The target was a co-chaperone DjlA N-terminal domain-containing protein from Alphaproteobacteria.

Target sequence: MIARLKKLLSASTTDTLKVGVDEKKIAIAALLIEAALSDETYCDDERAMVSDVLKRYFDLSDEDVAAVVTEAEAAHAKATQILHFTRTVKETVEFDERVEIIEMLWEIAYADNVISDYEANLVRRVCGLIYVDDKESGNARKRVLAKLKIAE

Starting minibinder: SYKFYKQAIKLANVISALRNGESDDIEQAQVELYVFLDLLFKRVKKKYRSRVYDLQKIFYPFVNKYWDNPSENDIEELFKIVDKLVDFRGKL

Here is the predicted structure of the unmutated complex.
Amino acid sequence: MIARLKKLLSASTTDTLKVGVDEKKIAIAALLIEAALSDETYCDDERAMVSDVLKRYFDLSDEDVAAVVTEAEAAHAKATQILHFTRTVKETVEFDERVEIIEMLWEIAYADNVISDYEANLVRRVCGLIYVDDKESGNARKRVLAKLKIAE
Amino acid sequence: SYKFYKQAIKLANVISALRNGESDDIEQAQVELYVFLDLLFKRVKKKYRSRVYDLQKIFYPFVNKYWDNPSENDIEELFKIVDKLVDFRGKL
């Protein structure tokens, strides 16, 4: 828990982070919450999906993922747009991990085994804002489709 | 549609303030343009959505360039991007 705080402090923020919560992971989770909003509603099913994706990709305990999701929901509710979260990711996340973020977004977008134009547009917007090109994003999408056993 | 037109007015006001020298807040204009483009993508007829995405692809490298290395030319580059919004008149 303290080691995660040390990693997060390398992100060059002006404020000391609250104990036990990783600012990097909060920004990533907030992007997943944005992707999970299908009709501008966010309910227990979407929260469970975001929690599951975060838990698997970051190997988090149930306690740790619940803390991250709670903080990310608060941060997302205060935000009018995602540019702050993508700036945090760009400034704090190594490139290979950025590709994993895009993979997480594709997984959220394909949760119902289909994807809307709106969800695809969101993933592409985040790619452009965190410097993940179409080739890397397309490879991440293919990995998600294979994982979900969606024919493409 | 109220949300879309409200945002259009907000963006127009921020851009006007930059053009008139009443503001130098390019970051606020980037925020308002981002929000407007998201609403525009949802509002245009489906056959024009790829054109909105084409404009977003121009905008995102500009945002990243501004974040990494701001310059005096950035306000003029922002205006060029905003000027392309006229291409969507009649496509809503």

All structures and binding outcomes here were computed, so they are predictions rather than measurements.

## Step 1: F41V/K42R

The double swap F41V/K42R, in the binder's second helix, was predicted to impair binding severely. F41 had rested against target residues D117, Y118 and N121, with K42 also leaning on Y118. The variant had no reliable bound structure. Arginine kept the positive charge, so shrinking the ring to a valine seemed the likelier cause, although the swaps were not tested apart. The starting design remained the parent sequence, the best so far and the base for the next step.

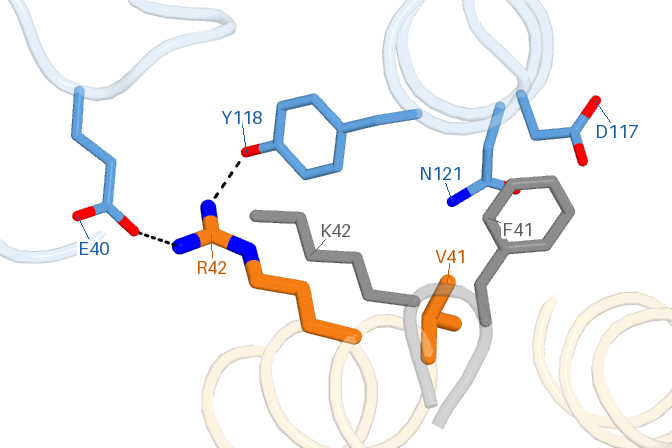
F41V/K42R beside target E40, D117, Y118 and N121, with old side chains in gray, new ones in orange and target residues in blue. These views use one predicted model apiece and draw its polar contacts as dashes; some don't hold up in repeat predictions, and the text doesn't count them.

## Step 2: Q30Y/F41S

Predicted affinity decreased sharply with Q30Y/F41S. Binder Q30 had only grazed target L83, whereas F41 had covered the patch around target Y118. The new contacts could not be modeled with confidence. A small, polar serine probably could not replace the ring's nonpolar surface, though the bulky tyrosine at 30 may also have interfered. Neither swap was kept.

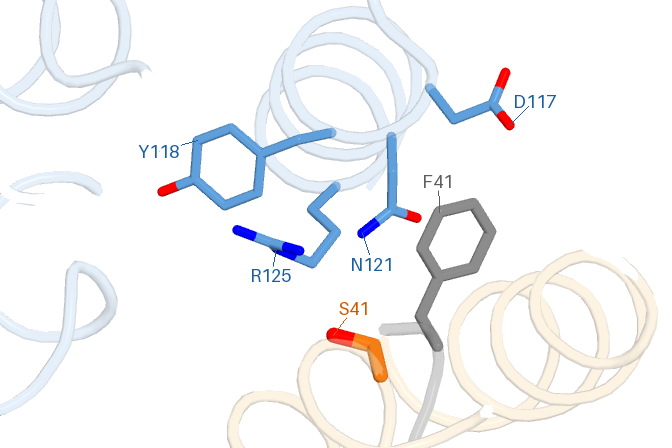
F41S with target D117, Y118, N121 and R125.

## Step 3: Y60R/K65Y

In the binder's third helix, Y60R/K65Y was predicted to be very harmful. Y60 had lain across target R125, G128 and L129, while K65 merely brushed target Y131. No dependable placement emerged for the variant, and it was dropped. Arginine at 60 would remove an aromatic face and bring a positive charge close to target R125, a plausible source of repulsion.

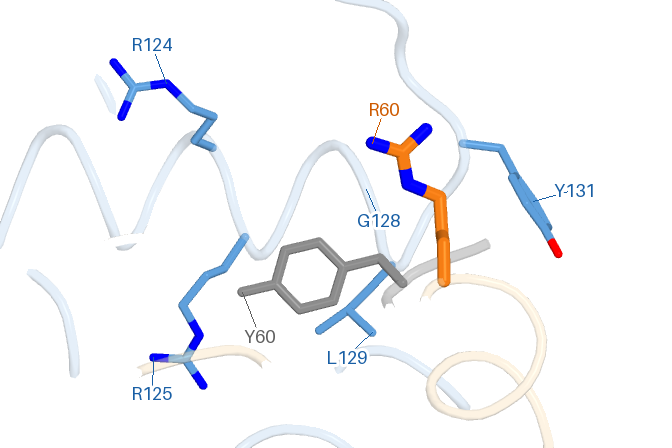
Y60R near target R124, R125, G128, L129 and Y131.

## Step 4: Y34D/N64D

The Y34D/N64D variant was predicted to bind more weakly. Binder Y34, in helix 2, had nestled among target Q81, I82, L83 and R125, hydrogen bonding to the arginine. Binder N64, in helix 3, had touched target K90, L129 and Y131 and hydrogen bonded to the backbone of G128.

How the variant would sit was uncertain. Aspartate might look attractive near arginine and lysine, but both positions also had hydrophobic neighbors, and burying a charge against those is costly. The parent sequence stayed as it was.

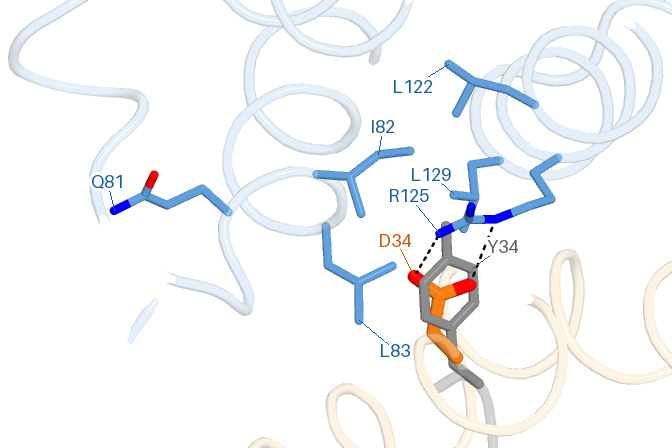
Y34D among target Q81, I82, L83, L122, R125 and L129.

## Step 5: Y34F/N64I

At the same positions, Y34F/N64I was predicted to improve binding. F34 gave up the hydrogen bond to target R125 and the contact with Q81, but stayed against I82, L83 and R125 and now reached L129. I64 also met target L129, while losing the asparagine's other contacts. Nearby, binder W67 gained a contact with target T86.

Despite the lost hydrogen bonds, nonpolar side chains appeared to suit the surroundings of target L129. Both swaps entered the parent sequence.

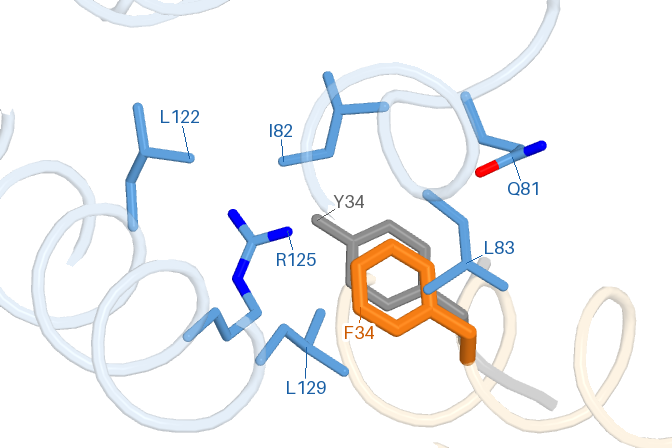
Y34F among target Q81, I82, L83, L122, R125 and L129.

## Step 6: Y53Q/Y60Q

Y53Q/Y60Q brought a large decrease in predicted affinity. Along helix 3, Y53 had leaned on target R124, and Y60 on target R125, G128 and L129. The modeled complex was too uncertain to show what replaced these contacts. Glutamine can hydrogen bond but offers no broad ring for an arginine or leucine to lie against, which may explain the loss. Both tyrosines stayed.

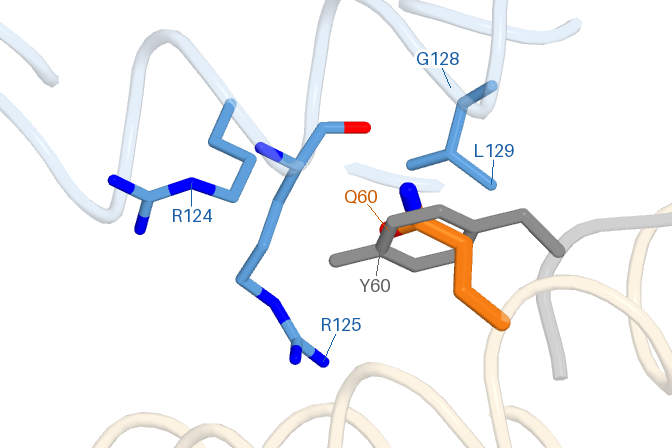
Y60Q with target R124, R125, G128 and L129.

## Step 7: K3E/F34Y

The pair K3E/F34Y was predicted to be harmless, leaving binding about the same. Binder position 3, in helix 1, made no lasting target contact as either residue. The restored Y34 regained the contact with target Q81 and the hydrogen bond to R125, and still touched L129.

Either ring therefore seemed acceptable at 34. This hinted that N64I mattered more in step 5, provided K3E had no effect of its own. With nothing gained, the parent sequence kept K3 and F34.

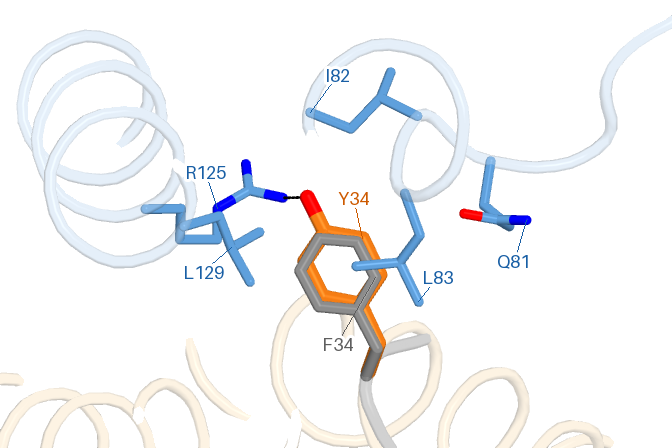
F34Y beside target Q81, I82, L83, R125 and L129.

## Step 8: R49Y/Q56S

With R49Y/Q56S, the design was predicted to bind far more weakly. Binder R49, in helix 3, had formed a salt bridge with target D117 and both touched and hydrogen bonded to Y118. Binder Q56 had hydrogen bonded to target N121 and lain against R125. The variant could not be placed reliably and was set aside. Tyrosine cannot supply the charge for that salt bridge, and serine was probably too short to reach the glutamine's partners.

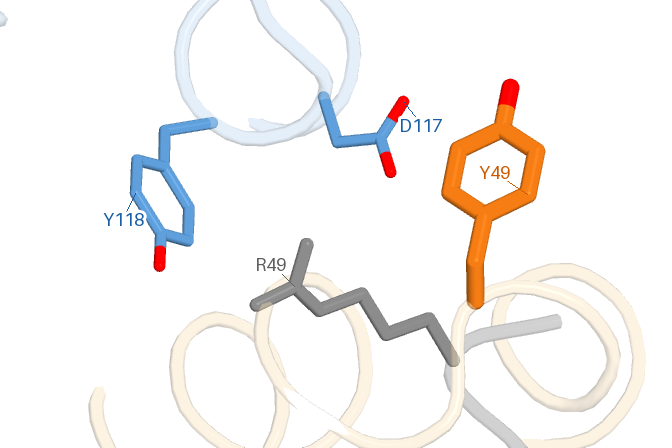
R49Y, overlaid on the earlier design's pose, with target D117 and Y118.

## Step 9: D38V/F41L

Back in helix 2, D38V/F41L was predicted to be highly harmful. Binder D38 had made a salt bridge with target R125, which valine cannot do. Leucine kept position 41 hydrophobic but lacked the flat ring that had met target Y118. Without a trustworthy structure of the variant, either loss remained a reasonable explanation. Both swaps were discarded.

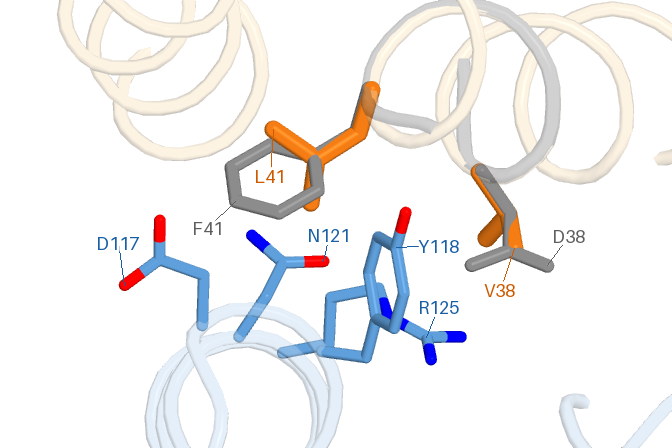
D38V/F41L, overlaid on the earlier design's pose, with target D117, Y118, N121 and R125.

## Step 10: K42R/R49F

K42R/R49F was predicted to impair binding greatly. Binder K42 and R49 had both contacted target Y118, and R49 had paired with target D117. The new arrangement was unresolved. As in step 8, an aromatic residue at 49 removed the positive charge, which pointed to the salt bridge. However, K42R had also appeared in step 1 and could not be assumed harmless. The parent sequence was unchanged.

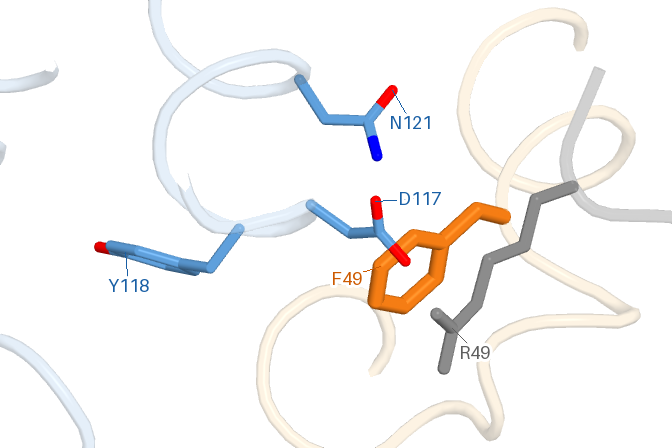
R49F near target D117, Y118 and N121.

## Step 11: V31W/Y60W

Introducing two tryptophans, V31W/Y60W, decreased predicted affinity steeply. Binder V31 had sat against target Q81, and Y60 against the target helix at G128. Glycine lets a ring approach a helix closely, so the larger tryptophan may have fitted poorly at 60, and crowding at 31 was possible too. No convincing complex was available to settle the matter, and neither swap was retained.

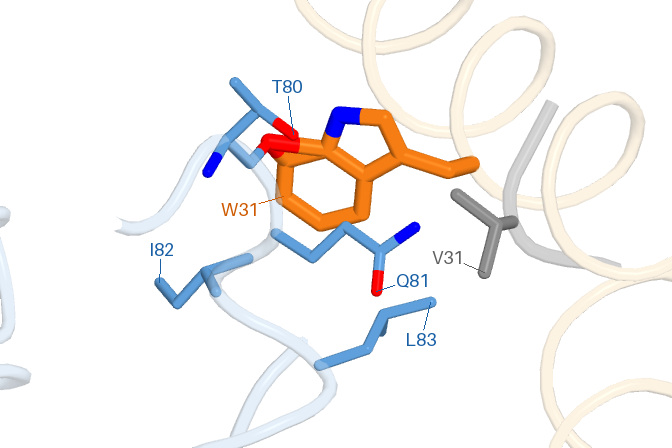
V31W beside target T80, Q81, I82 and L83.

## Step 12: D38Q/Y60V

The D38Q/Y60V design was predicted to bind much more weakly. Both original residues had contacted target R125, D38 from helix 2 and Y60 from helix 3. The variant's position on the target was unclear, but removing a negative charge and a ring together probably left that arginine poorly accommodated. The parent sequence kept D38 and Y60.

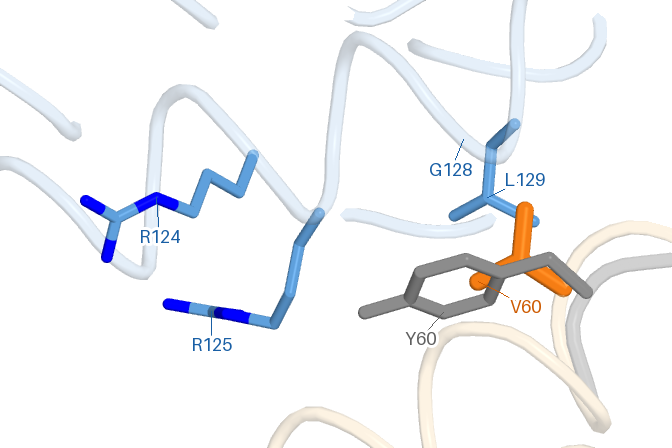
Y60V, overlaid on the earlier design's pose, with target R124, R125, G128 and L129.

## Step 13: V31E/Q56E

With V31E/Q56E, the design was predicted to bind far more tightly. E31 touched target Q81, as valine had. E56 traded the glutamine's hydrogen bond to target N121 for a salt bridge with R125, which also gained hydrogen bonds from binder Y60 and the backbone of F34. Binder K46 formed a new salt bridge with target D117, while F41 lost its contact there. Binder D38 fitted less closely against target R125 but kept its salt bridge.

Offering that arginine a negative charge from each helix was a plausible source of the gain, although E31 may have contributed as well. This variant became the parent sequence.

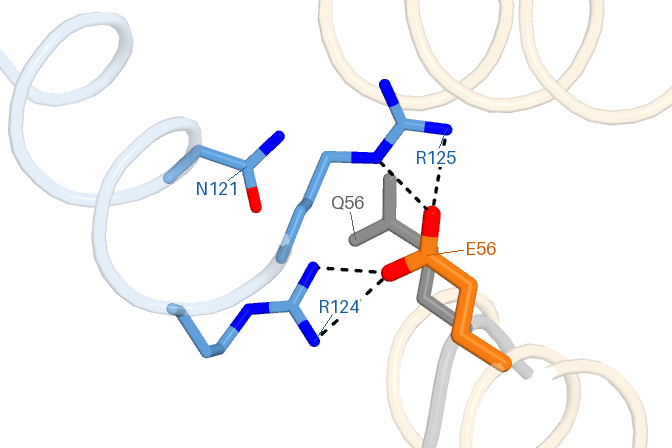
Q56E with target N121, R124 and R125.

## Step 14: F41H/K46H

F41H/K46H was predicted to be strongly harmful. In the parent sequence, F41 rested on target Y118 and N121, and K46 paired with target D117. Histidine is smaller and more polar than phenylalanine and, unlike lysine, mostly uncharged at neutral pH, so it may have served neither role. The variant yielded no reliable contacts and was not carried forward.

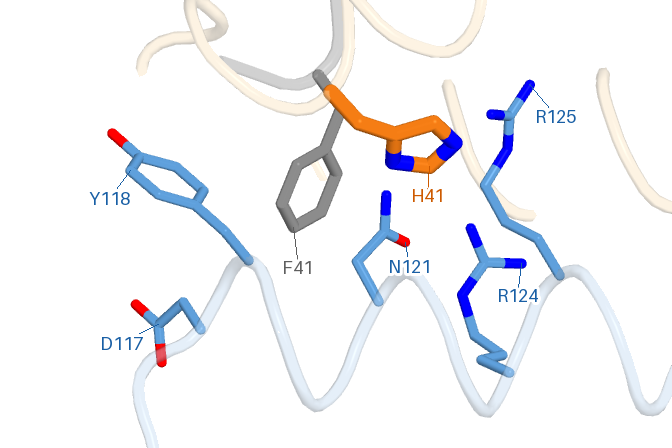
F41H, overlaid on the earlier design's pose, with target D117, Y118, N121, R124 and R125.

## Step 15: R49W/Y60F

Predicted affinity decreased greatly after R49W/Y60F. Tryptophan could not maintain the salt bridge from binder position 49 to target D117. Phenylalanine kept the ring at 60 but lacked the hydroxyl, the likely source of the hydrogen bond to target R125. The bound structure was uncertain, and since every replacement of R49 had accompanied a large predicted loss, the hydroxyl's own value remained unknown. Both swaps were dropped.

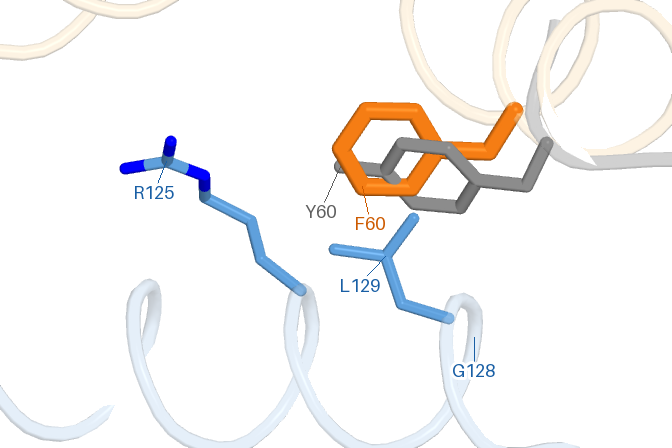
Y60F against target R125, G128 and L129.

## Step 16: E31Q/V35A

The helix 2 swaps E31Q/V35A were predicted to impair binding severely. Both original residues had rested against Q81, in a target loop. Afterward, Q31 only skimmed target Q81 and L83, A35 still touched Q81, and binder D38 settled more closely against target R125.

These modest shifts did not explain so large a drop. E31 might have offered longer-range attraction to this positively charged face of the target, or valine's bulk at 35 might have mattered. The parent sequence retained both.

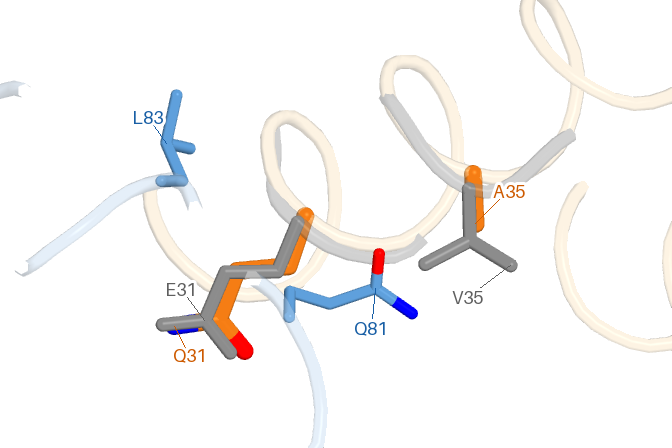
E31Q/V35A beside target Q81 and L83.

## Step 17: E31F/F41W

E31F/F41W was predicted to bind more weakly than the parent sequence. F31 touched target L83 as well as Q81, and W41 reached target D117 in addition to Y118 and N121. Binder F34 also met target Q81, while D38 hydrogen bonded to Q81 and pressed against R125.

The added contacts gave no obvious reason for the decline. Losing the charge at 31, a change shared with step 16, was one possibility, and an imperfect fit of tryptophan at 41 was another. Neither swap was kept.

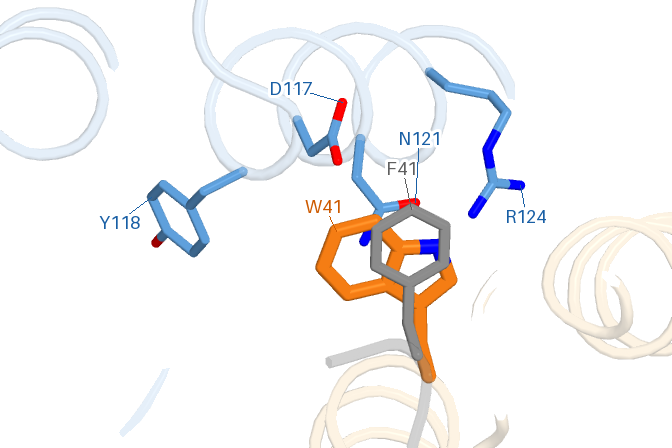
F41W with target D117, Y118, N121 and R124.

## The resulting design

The best design came from step 13. It carried V31E/Y34F/Q56E/N64I and was predicted to bind far more tightly than the starting minibinder, with a confidently modeled interface.

Final sequence: SYKFYKQAIKLANVISALRNGESDDIEQAQEELFVFLDLLFKRVKKKYRSRVYDLEKIFYPFVIKYWDNPSENDIEELFKIVDKLVDFRGKL

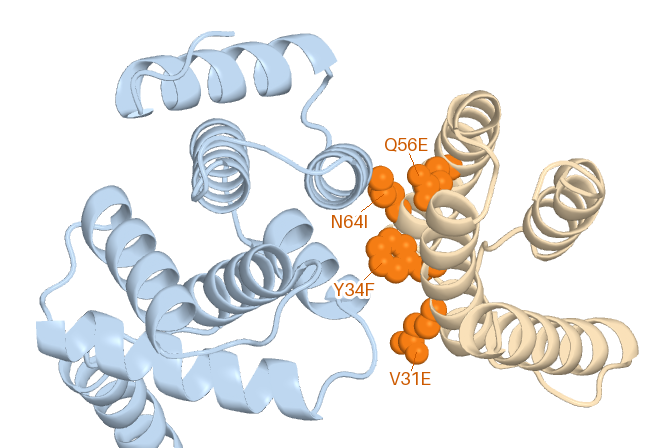
The whole final complex, with the target in pale blue, the binder in pale orange and side chains that differ from the start as orange spheres.

## What this target wants from a binder

The predictions favored a binder whose second and third helices surrounded target R125, with acidic side chains at 38 and 56, tyrosine at 60, and phenylalanine or tyrosine at 34. Beside this, they favored a nonpolar cover for target L129, supplied by binder F34, Y60, V63, I64 and W67. Around target D117 and Y118, the preferred arrangement was phenylalanine at binder position 41 with positive side chains at 46 and 49. Facing target Q81, it was glutamate at 31 and valine at 35. Binder E27 and D68 added salt bridges to target R87 and K90, respectively, but like V63 and W67 they were never varied.

The predictions disfavored replacing binder F41 or Y60, even with other rings, as well as putting aromatics at 49, removing the negative charge at 31 or 38, and placing aspartates at 34 and 64. Because swaps always came in pairs, these preferences for single positions were inferences. Overall, the models favored matched charges and well-fitted nonpolar side chains over added bulk.